The target is the methylated-DNA-[protein]-cysteine S-methyltransferase DNA binding domain-containing protein from Bacillales.

Target sequence: MTPFTERVIQLIQNIPEGKVATYGQIASLAGSPRAARQVVRILHSMSKKYQLPWHRVINAQGKIGLKDEQSYYEQLMRLEAEGIAFGQHDWIDLEIFQWKTDKDRC

Starting nanobody, numbered sequentially along the chain: QVQLVESGGGLVQPGGSLRLSCAASGFTVSSYFMTWVRQAPGKGPEWIADIFFWGFIDWDDSTKGRFTISRDNAKNTLYLQMTSLKPEDTALYYCTALEMSMPNGGGQDEYRGPGTQVTVSS

The predicted pose of the binder on its target:
């Protein structure tokens, strides 16, 4: 496992309940801002093994990034159970719900 | 059965253009995370660009501005438009597809085509 992968796993595990992070945010915090694709692949391959809170990762538009209808509603239900409020067309207000770290405050 | 077949490669002069196609069957390209990759002889694979099912595109800086990824959902086809081609772009070009579903240990559902050869020489 590469150091980048280890950092991504740790970052995702640390997303607080009731908050979300974007794929690009996780990639940037892990040291490779242009590696959102690798975050997608890590979530796909590693979430079960490490019991990652994969449902807390969404796209930069404030939308759930899973297409499959069953998967989409599973993520929505998990986020609602954690107190995430959805607006029109299941939009999540990132100003309110995005995980804010000291590194992101620049 | 999921299948990806690339086409559109060939021999082109420096400064030329090509459009590569990746025809998909067994799934819908608009529902998958799609990527273009190239591999030159004696080198490891080099990621070029990807397109998420919601339309977000990410690409490598070395080909930025010269290569454009797109898809045509009606034809179930992914494209790579290549311009200002250089000899160092000579490689086997192939596409990949990853299903965007909730993780359940099935993260091995990534598909790859056989590729199409692009050769840029004077």
């Amino acid at each position: 496992m590469t150091p980048f992968t280890e950092r991504v796993i740790q970052l995702i595990q640390n997303i607080p309940e009731g908050k979300v992070a974007t794929y690009g945010q996780i990639a940037s915090l892990a040291g490779s801002p242009r590696a959102a694709r690798q975050v997608v692949r890590i979530l796909h391959s590693m979430s079960k093994k490490y019991q990652l809170p994969w449902h807390r990762v969404i796209n930069a538009q404030g939308k759930i990034g899973l297409k499959d209808e069953q998967s989409y509603y599973e993520q929505l239900m998990r986020l609602e159970a954690e107190g995430i409020a959805f607006g029109q067309h299941d939009w999540i207000d990132l100003e309110i719900f995005q995980w804010k770290t000291d590194k992101d405050r620049c | 059965q999921v299948q990806l077949v690339e086409s559109g490669g060939g021999l082109v002069q420096p400064g030329g253009s090509l459009r590569l196609s990746c025809a998909a069957s067994g799934f819908t390209v608009s529902s998958y995370f799609m990527t273009w990759v190239r591999q030159a002889p004696g080198k490891g694979p080099e990621w070029i660009a990807d397109i998420f099912f919601w339309g977000f595109i990410d690409w490598d800086d070395s080909t930025k501005g010269r290569f454009t990824i797109s898809r045509d959902n009606a034809k179930n086809t992914l494209y790579l438009q290549m311009t200002s081609l250089k000899p160092e772009d000579t490689a086997l070009y192939y596409c990949t597809a990853l299903e965007m579903s909730m993780p359940n240990g099935g993260g091995q559902d990534e598909y790859r085509g056989p590729g199409t050869q692009v050769t840029v020489s004077s």

All structures and binding outcomes here are computational predictions, and none comes from an experiment.

## Asp109His

Asp109His, in the binder's CDR3 loop, is predicted to disfavor binding to the target. The original aspartate only grazes target His44, and the mutant cannot be placed reliably on the target, so the contacts do not explain the loss. The starting design remains the incumbent, the best design so far.

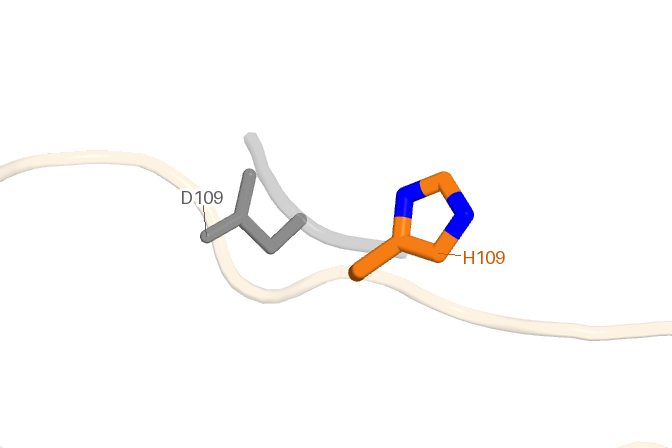
Asp109His, with the old side chain in gray and the new one in orange; target residues, blue in close-ups, are too distant to appear here. Dashes in these pictures mark polar contacts in a single prediction; the text follows the consensus of the predictions, so the two can differ.

## Met100Tyr + Gly105Glu

In the Met100Tyr + Gly105Glu mutant, predicted binding is weaker than in the incumbent. Binder Met100 rests against target Val40 and shares a backbone hydrogen bond with target Lys67, while binder Gly105 just brushes target Lys48. A rigid ring may fit less easily than flexible methionine, but with two changes and no dependable structure, neither can be singled out.

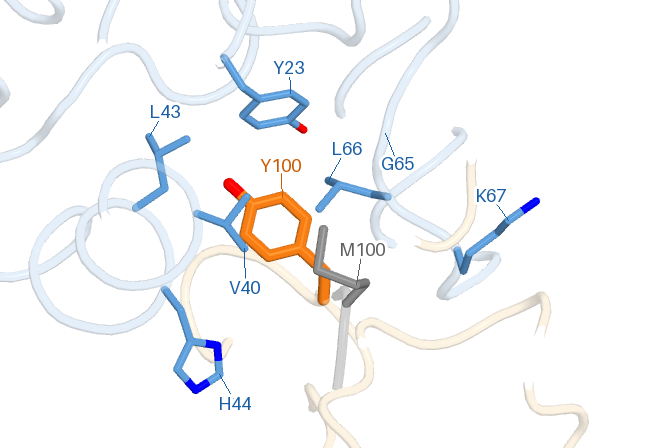
Met100Tyr among target residues including Tyr23, Val40, Leu66 and Lys67.

## Phe33Leu

Predicted binding by the Phe33Leu mutant surpasses that of the incumbent. Both side chains at this CDR1 position lie against target Arg37. Elsewhere, binder Asp50 now meets Arg37 too and binder Ser31 reaches target Lys67, though binder Leu98 loses target His44. The smaller hydrophobic residue may let its neighbors settle closer. Phe33Leu is carried forward.

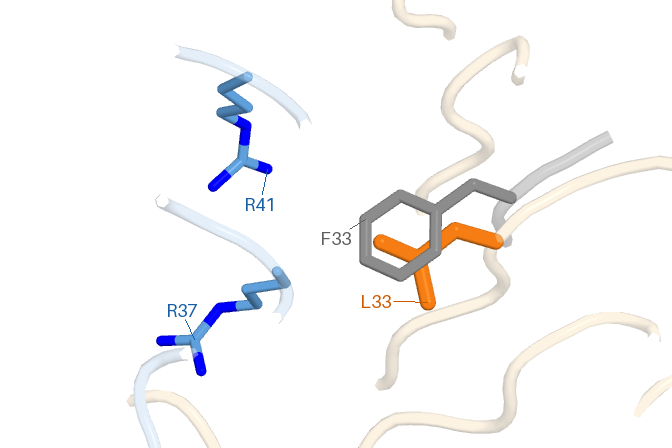
Phe33Leu beside target Arg37 and Arg41.

## Ser101Asp

Ser101Asp is expected to strongly disfavor complex formation. This CDR3 serine makes only glancing contact with target His44, Leu66 and Ser71, and the mutant has no trustworthy modelled position. One possibility is that a negative charge is costly in a partly enclosed spot, where it would have to shed water.

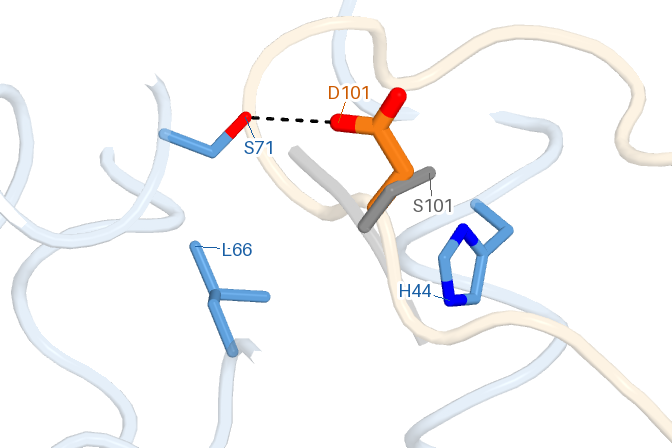
Ser101Asp with target His44, Leu66 and Ser71.

## Trp54His

If the binder acquires Trp54His, the complex is predicted to be far less stable. The binder's Trp54, in CDR2, lies across target Tyr23, Asn59 and Gly65. Histidine is also aromatic, but its smaller, more polar ring probably cannot cover the same surface. No convincing bound arrangement emerges.

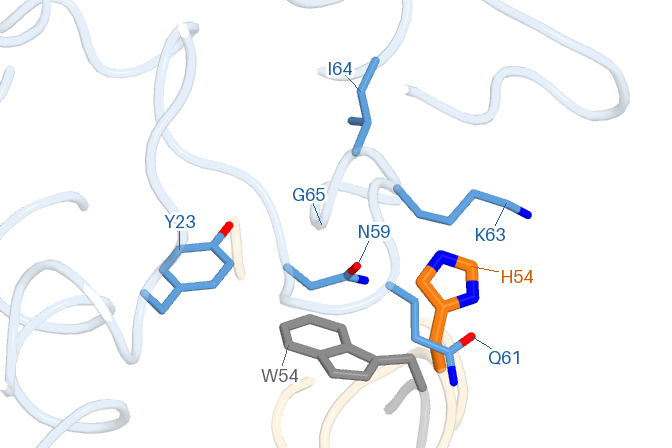
Binder Trp54His near target Tyr23, Asn59, Gln61 and Gly65.

## Trp54Arg

Trp54Arg, at the same binder position, is predicted to disfavor binding heavily. Arginine has reach and a flat end group, yet the mutant finds no reliable fit to replace tryptophan's contacts with target Tyr23, Asn59 and Gly65. Together with histidine, this suggests that the patch prefers a broad, uncharged ring.

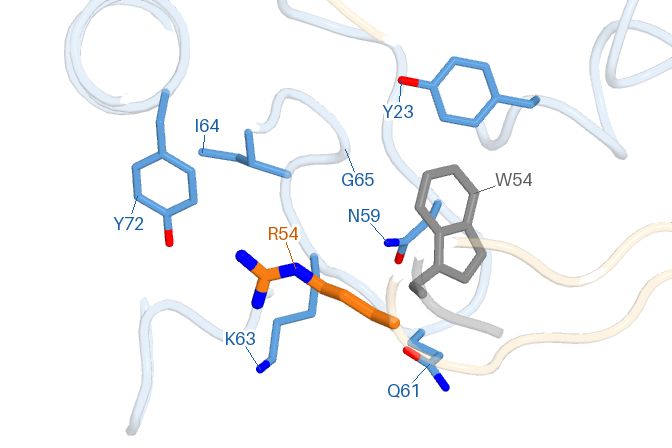
Binder Trp54Arg near target Tyr23, Asn59, Gly65 and Tyr72.

## Phe53Ala + Leu98Gly

In the Phe53Ala + Leu98Gly mutant, the computed association is much weaker than in the incumbent. Binder Phe53 in CDR2 covers target Gly65, Leu66 and Lys67, and binder Leu98 in CDR3 leans on target Val40 and Arg41. Trimming both removes hydrophobic surface from two loops at once. The resulting placement is uncertain, and either mutation could account for most of the loss.

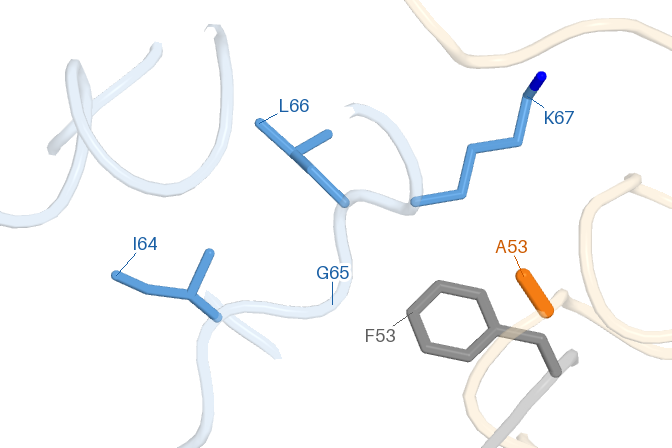
Phe53Ala alongside the target loop from Ile64 to Lys67.

## Met100Leu + Met102Phe + Gly105Leu

Modelled binding by the Met100Leu + Met102Phe + Gly105Leu mutant trails far behind that of the incumbent. In the incumbent's CDR3, Met100 touches target Val40, and Gly105 skims target Lys48. Binder Met102 nestles against target Trp54, Gln70, Ser71 and Glu74, with its backbone hydrogen-bonded to Ser71. All three replacements are less flexible and may hinder the loop's fit, but there is no reliable structure to confirm this or separate their effects.

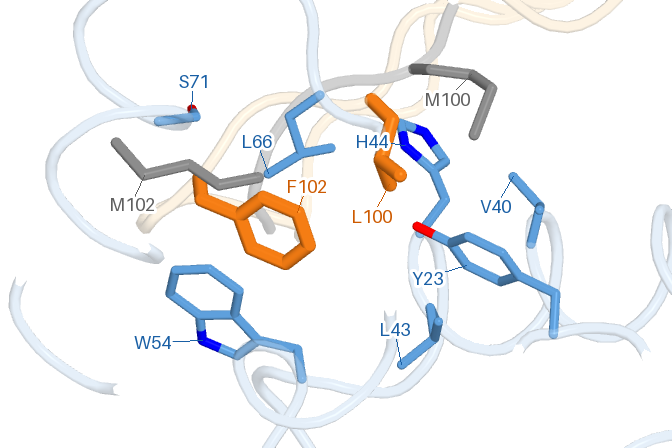
Met102Phe and Met100Leu amid target residues including Val40, His44, Trp54 and Ser71.

## Asp58Leu

Asp58Leu is predicted to make complex formation much less favorable. Binder Asp58, in CDR2, sits against target Arg34. Although the two are not modelled as a salt bridge, an acid plausibly suits this positively charged neighborhood better than an oily side chain does. Where the mutant would sit is unclear.

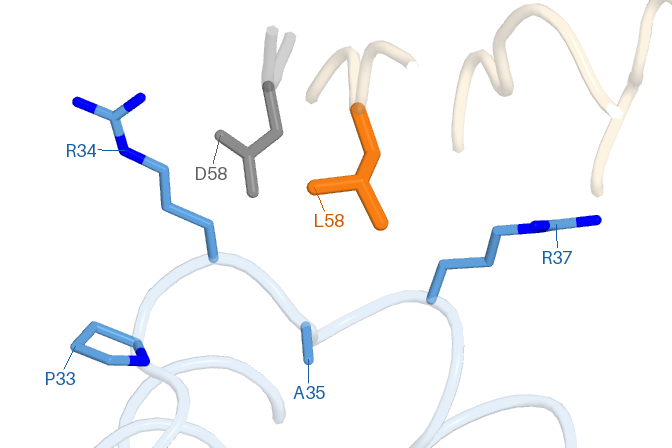
Asp58Leu with target Pro33, Arg34, Ala35 and Arg37.

## Phe53Pro + Met102Phe + Pro103Phe

Assuming the binder acquires Phe53Pro + Met102Phe + Pro103Phe, the complex is expected to be more stable. Binder Pro53 keeps only target Lys67 of phenylalanine's former partners. In CDR3, Phe102 retains target Trp54 but trades Gln70, Ser71 and Glu74 for a largely hydrophobic patch of Tyr23, Val40, Leu43, His44 and Leu66. Binder position 103 shifts from target His44, Ser47 and Trp54 to Trp54 and Glu74.

Binder Phe52 also gains target Arg37, and binder Leu98 takes over from Gln108 against target His44. Better hydrophobic coverage may explain the gain, though no single mutation can claim it. All three enter the incumbent.

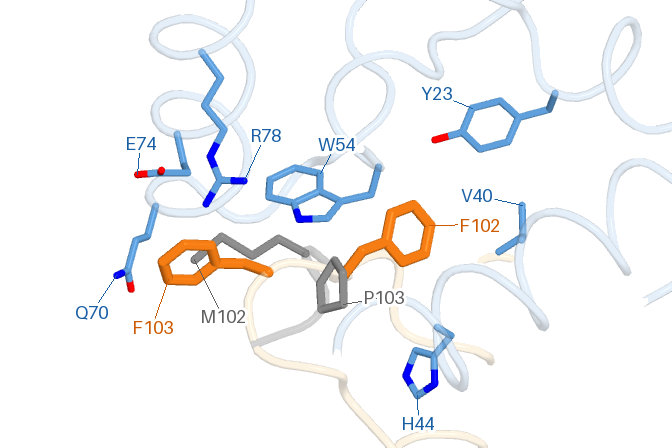
Met102Phe and Pro103Phe with target residues including Tyr23, Val40, Trp54 and Glu74.

## Leu98Glu

Leu98Glu, within the binder's CDR3, sharply disfavors predicted binding. Leucine fits against target Val40, Arg41 and His44. Glutamate might seem a natural partner for that arginine, but it yields no credible complex. The position probably needs nonpolar contact with the helix more than it needs an opposite charge.

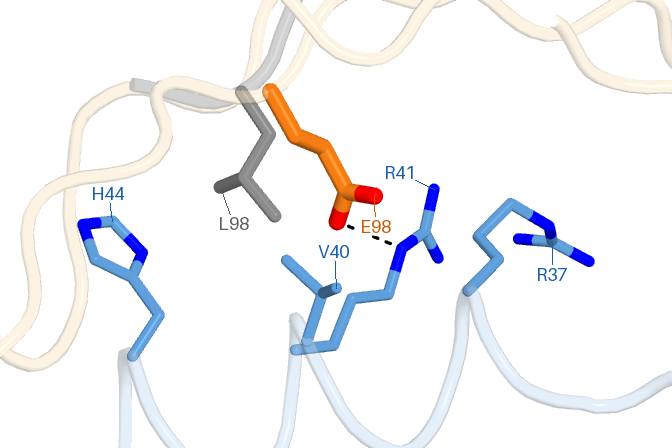
Leu98Glu facing target Arg37, Val40, Arg41 and His44.

## Trp54Asp + Met100Leu

In the Trp54Asp + Met100Leu mutant, the predicted hold on the target is far weaker than the incumbent's. Binder Trp54 had covered target Tyr23, Asn59 and Gly65, and binder Met100 had touched target Val40 and Leu66. The new contacts cannot be assigned with confidence. Losing the large ring fits the earlier results at position 54, though Met100Leu may contribute.

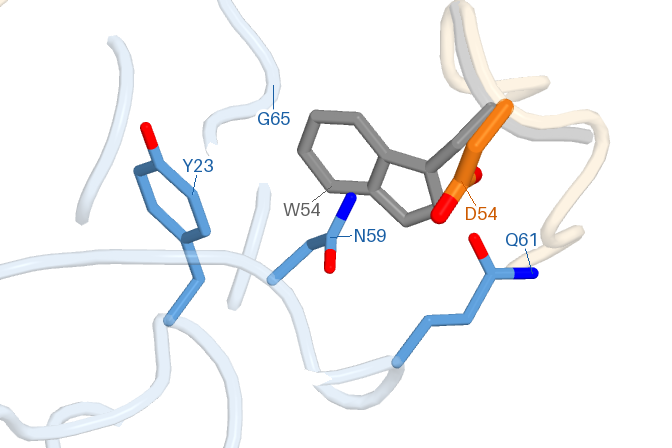
Binder Trp54Asp, overlaid on the earlier design's pose, with target Tyr23, Asn59, Gln61 and Gly65.

## Trp59Gln + Phe102Met

Computed binding by the Trp59Gln + Phe102Met mutant exceeds that of the incumbent. Binder position 59, in CDR2, hydrogen-bonds to target Arg34 through its backbone with either side chain. The restored Met102 keeps target Leu43, Trp54 and Leu66, gives up Tyr23, Val40 and His44, and recovers its backbone bond to Ser71.

The backbones of binder Glu99 and Met100 also gain hydrogen bonds to target His44 and Lys67, respectively. This suggests a better-seated CDR3, although the two mutations are not tested separately. Both are kept.

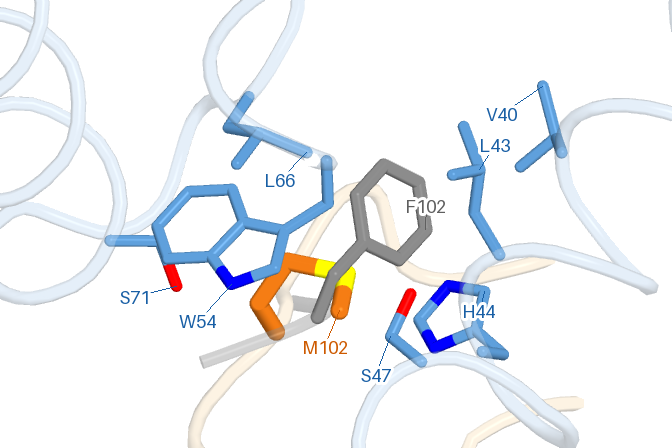
Phe102Met among target residues including Leu43, Trp54, Leu66 and Ser71.

## Glu99Asp + Ser101Arg + Glu110Ala

Glu99Asp + Ser101Arg + Glu110Ala is expected to leave complex formation about unchanged. In the binder's CDR3, Asp99 preserves the backbone bond to target His44. Arg101 exchanges serine's hydrogen bonds to target His44, Asp68 and Ser71 for backbone pairing with Lys67 and Asp68, while Ala110 forfeits the salt bridge to target Arg41. Gains and losses may cancel, and the incumbent stays.

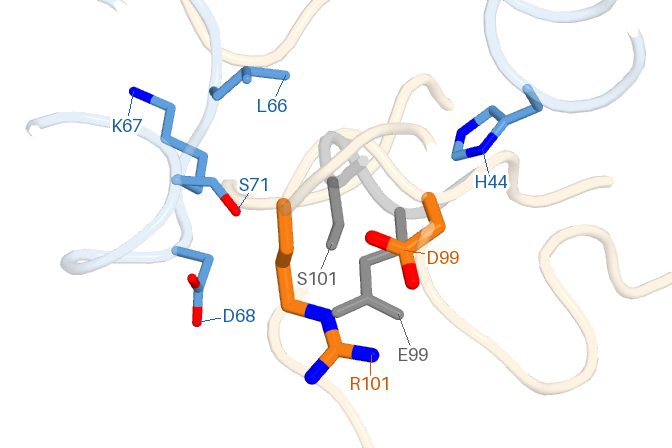
Ser101Arg and Glu99Asp near target His44, Lys67, Asp68 and Ser71.

## Phe52Leu

Should the binder acquire Phe52Leu, the complex is predicted to be less stable. This CDR2 phenylalanine presses on target Ala36 and Arg37, whereas leucine scarcely reaches target Val40. Binder Trp54 also loses target Gln61, and binder Leu98 loses Val40. A new salt bridge from binder Asp58 to target Arg37 apparently cannot offset the lost packing.

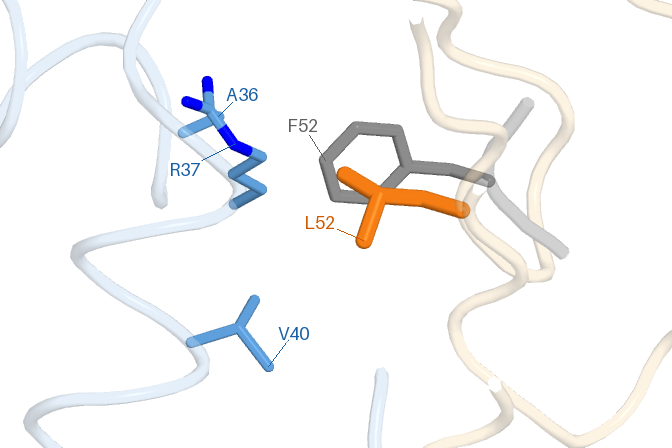
Phe52Leu beside target Ala36, Arg37 and Val40.

## Pro53Tyr

Pro53Tyr, in the binder's CDR2, is predicted to disfavor binding by a wide margin. Proline touches only target Lys67, while tyrosine also covers Gly65 and Leu66 and hydrogen-bonds to their backbone. However, binder Met100 loses its packing against target Lys67, binder Phe103 leaves target Trp54, and binder Asp109 loses its hydrogen bond to target His44. The local gains may come at the cost of unsettling CDR3.

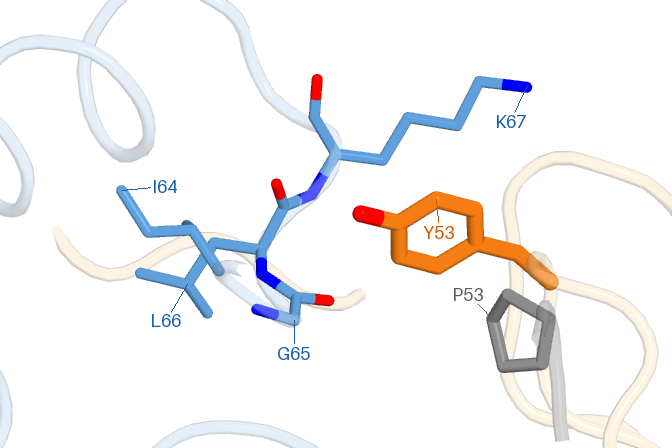
Pro53Tyr along target Ile64, Gly65, Leu66 and Lys67.

## Met100Trp

In the Met100Trp mutant, modelled binding is much weaker than in the incumbent. Binder Met100 contacts target Val40, Leu66 and Lys67 and pairs its backbone with those of Lys67 and Asp68. Tryptophan spreads over target Tyr23, Val40, Leu43, His44 and Leu66 and hydrogen-bonds to Tyr23, but the backbone pairing disappears. Its bulk may push the two loops out of alignment.

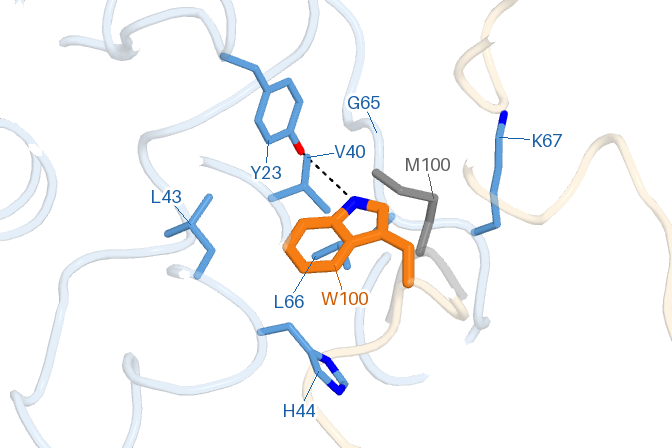
Met100Trp surrounded by target residues including Tyr23, Val40, His44 and Leu66.

## Met100Glu

Predicted binding by the Met100Glu mutant falls far short of the incumbent's. Glutamate is close to methionine in length, but it would bring a charge to the spot beside target Val40 and Leu66. No well-defined complex emerges, which suggests that this binder position needs hydrophobic character as well as a suitable shape.

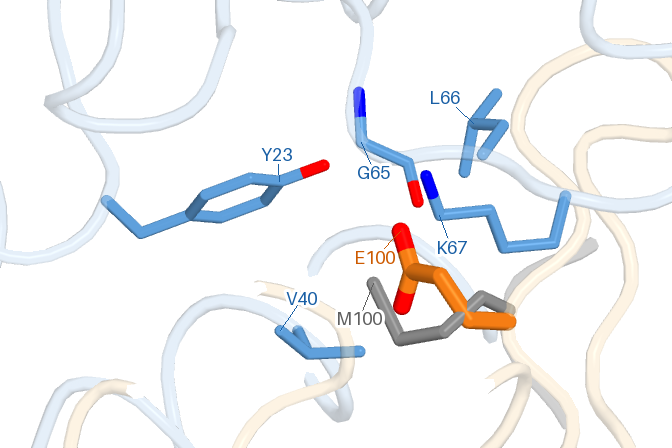
Met100Glu, overlaid on the earlier design's pose, near target Tyr23, Val40, Leu66 and Lys67.

## Asp109His in the current incumbent

Asp109His is now predicted to favor complex formation. Binder Asp109 both touches and hydrogen-bonds to target His44. Histidine keeps the contact without the bond, and binder Thr35 gains contact with target Arg37. These small shifts do not fully explain the gain. The same mutation set the starting design back, so its value appears to depend on the surrounding sequence. This time it is kept.

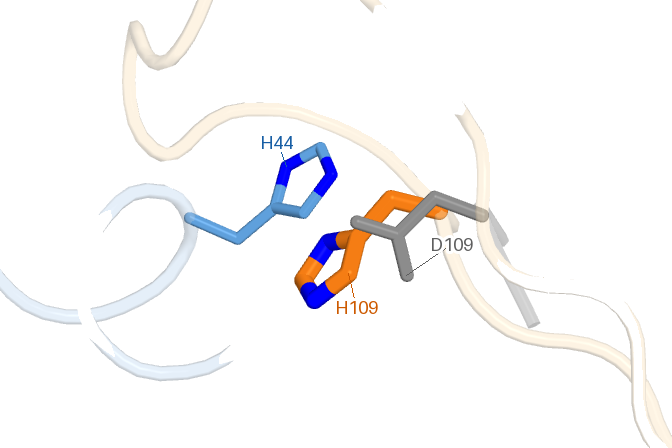
Asp109His next to target His44.

## What the target wants from a binder

The best design overall carries Phe33Leu + Phe53Pro + Trp59Gln + Pro103Phe + Asp109His. It is predicted to bind far better than the start, with a confidently modelled interface.

Final sequence: QVQLVESGGGLVQPGGSLRLSCAASGFTVSSYLMTWVRQAPGKGPEWIADIFPWGFIDQDDSTKGRFTISRDNAKNTLYLQMTSLKPEDTALYYCTALEMSMFNGGGQHEYRGPGTQVTVSS

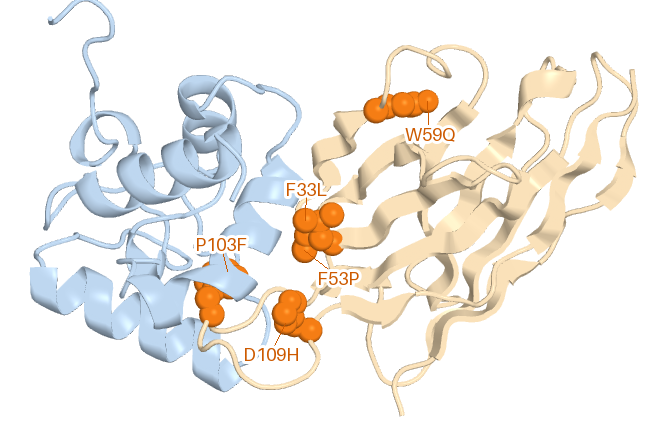
The whole final complex, with the target in pale blue, the binder in pale orange and side chains that differ from the start as orange spheres.

The predictions favor a hydrophobic CDR3 held in place by backbone hydrogen bonds. Binder Leu98, Met100 and Phe103 together cover the target surface around Val40, Leu43, His44 and Leu66, while binder Met102 and Phe103 both meet target Trp54. The backbones of binder residues 99, 100 and 102 bond to target His44, Lys67 and Ser71. At position 100, slender, uncharged methionine is preferred over both tryptophan and glutamate.

In the binder's other loops, the models favor tryptophan at 54, phenylalanine at 52, leucine over phenylalanine at 33, and proline over tyrosine at 53. Acidic binder residues meet the target's arginines: Asp50 pairs with Arg37, Asp61 with Arg34 and Glu110 with Arg41, although one triple mutant loses that last bridge at no net cost. Binder Asp58, beside target Arg34, is also worth keeping.

The predictions argue against acids at binder positions 98, 100 and 101, and against shrinking the rings at 52 and 54. They also caution against bulky replacements that gain local contacts while disturbing those of CDR3.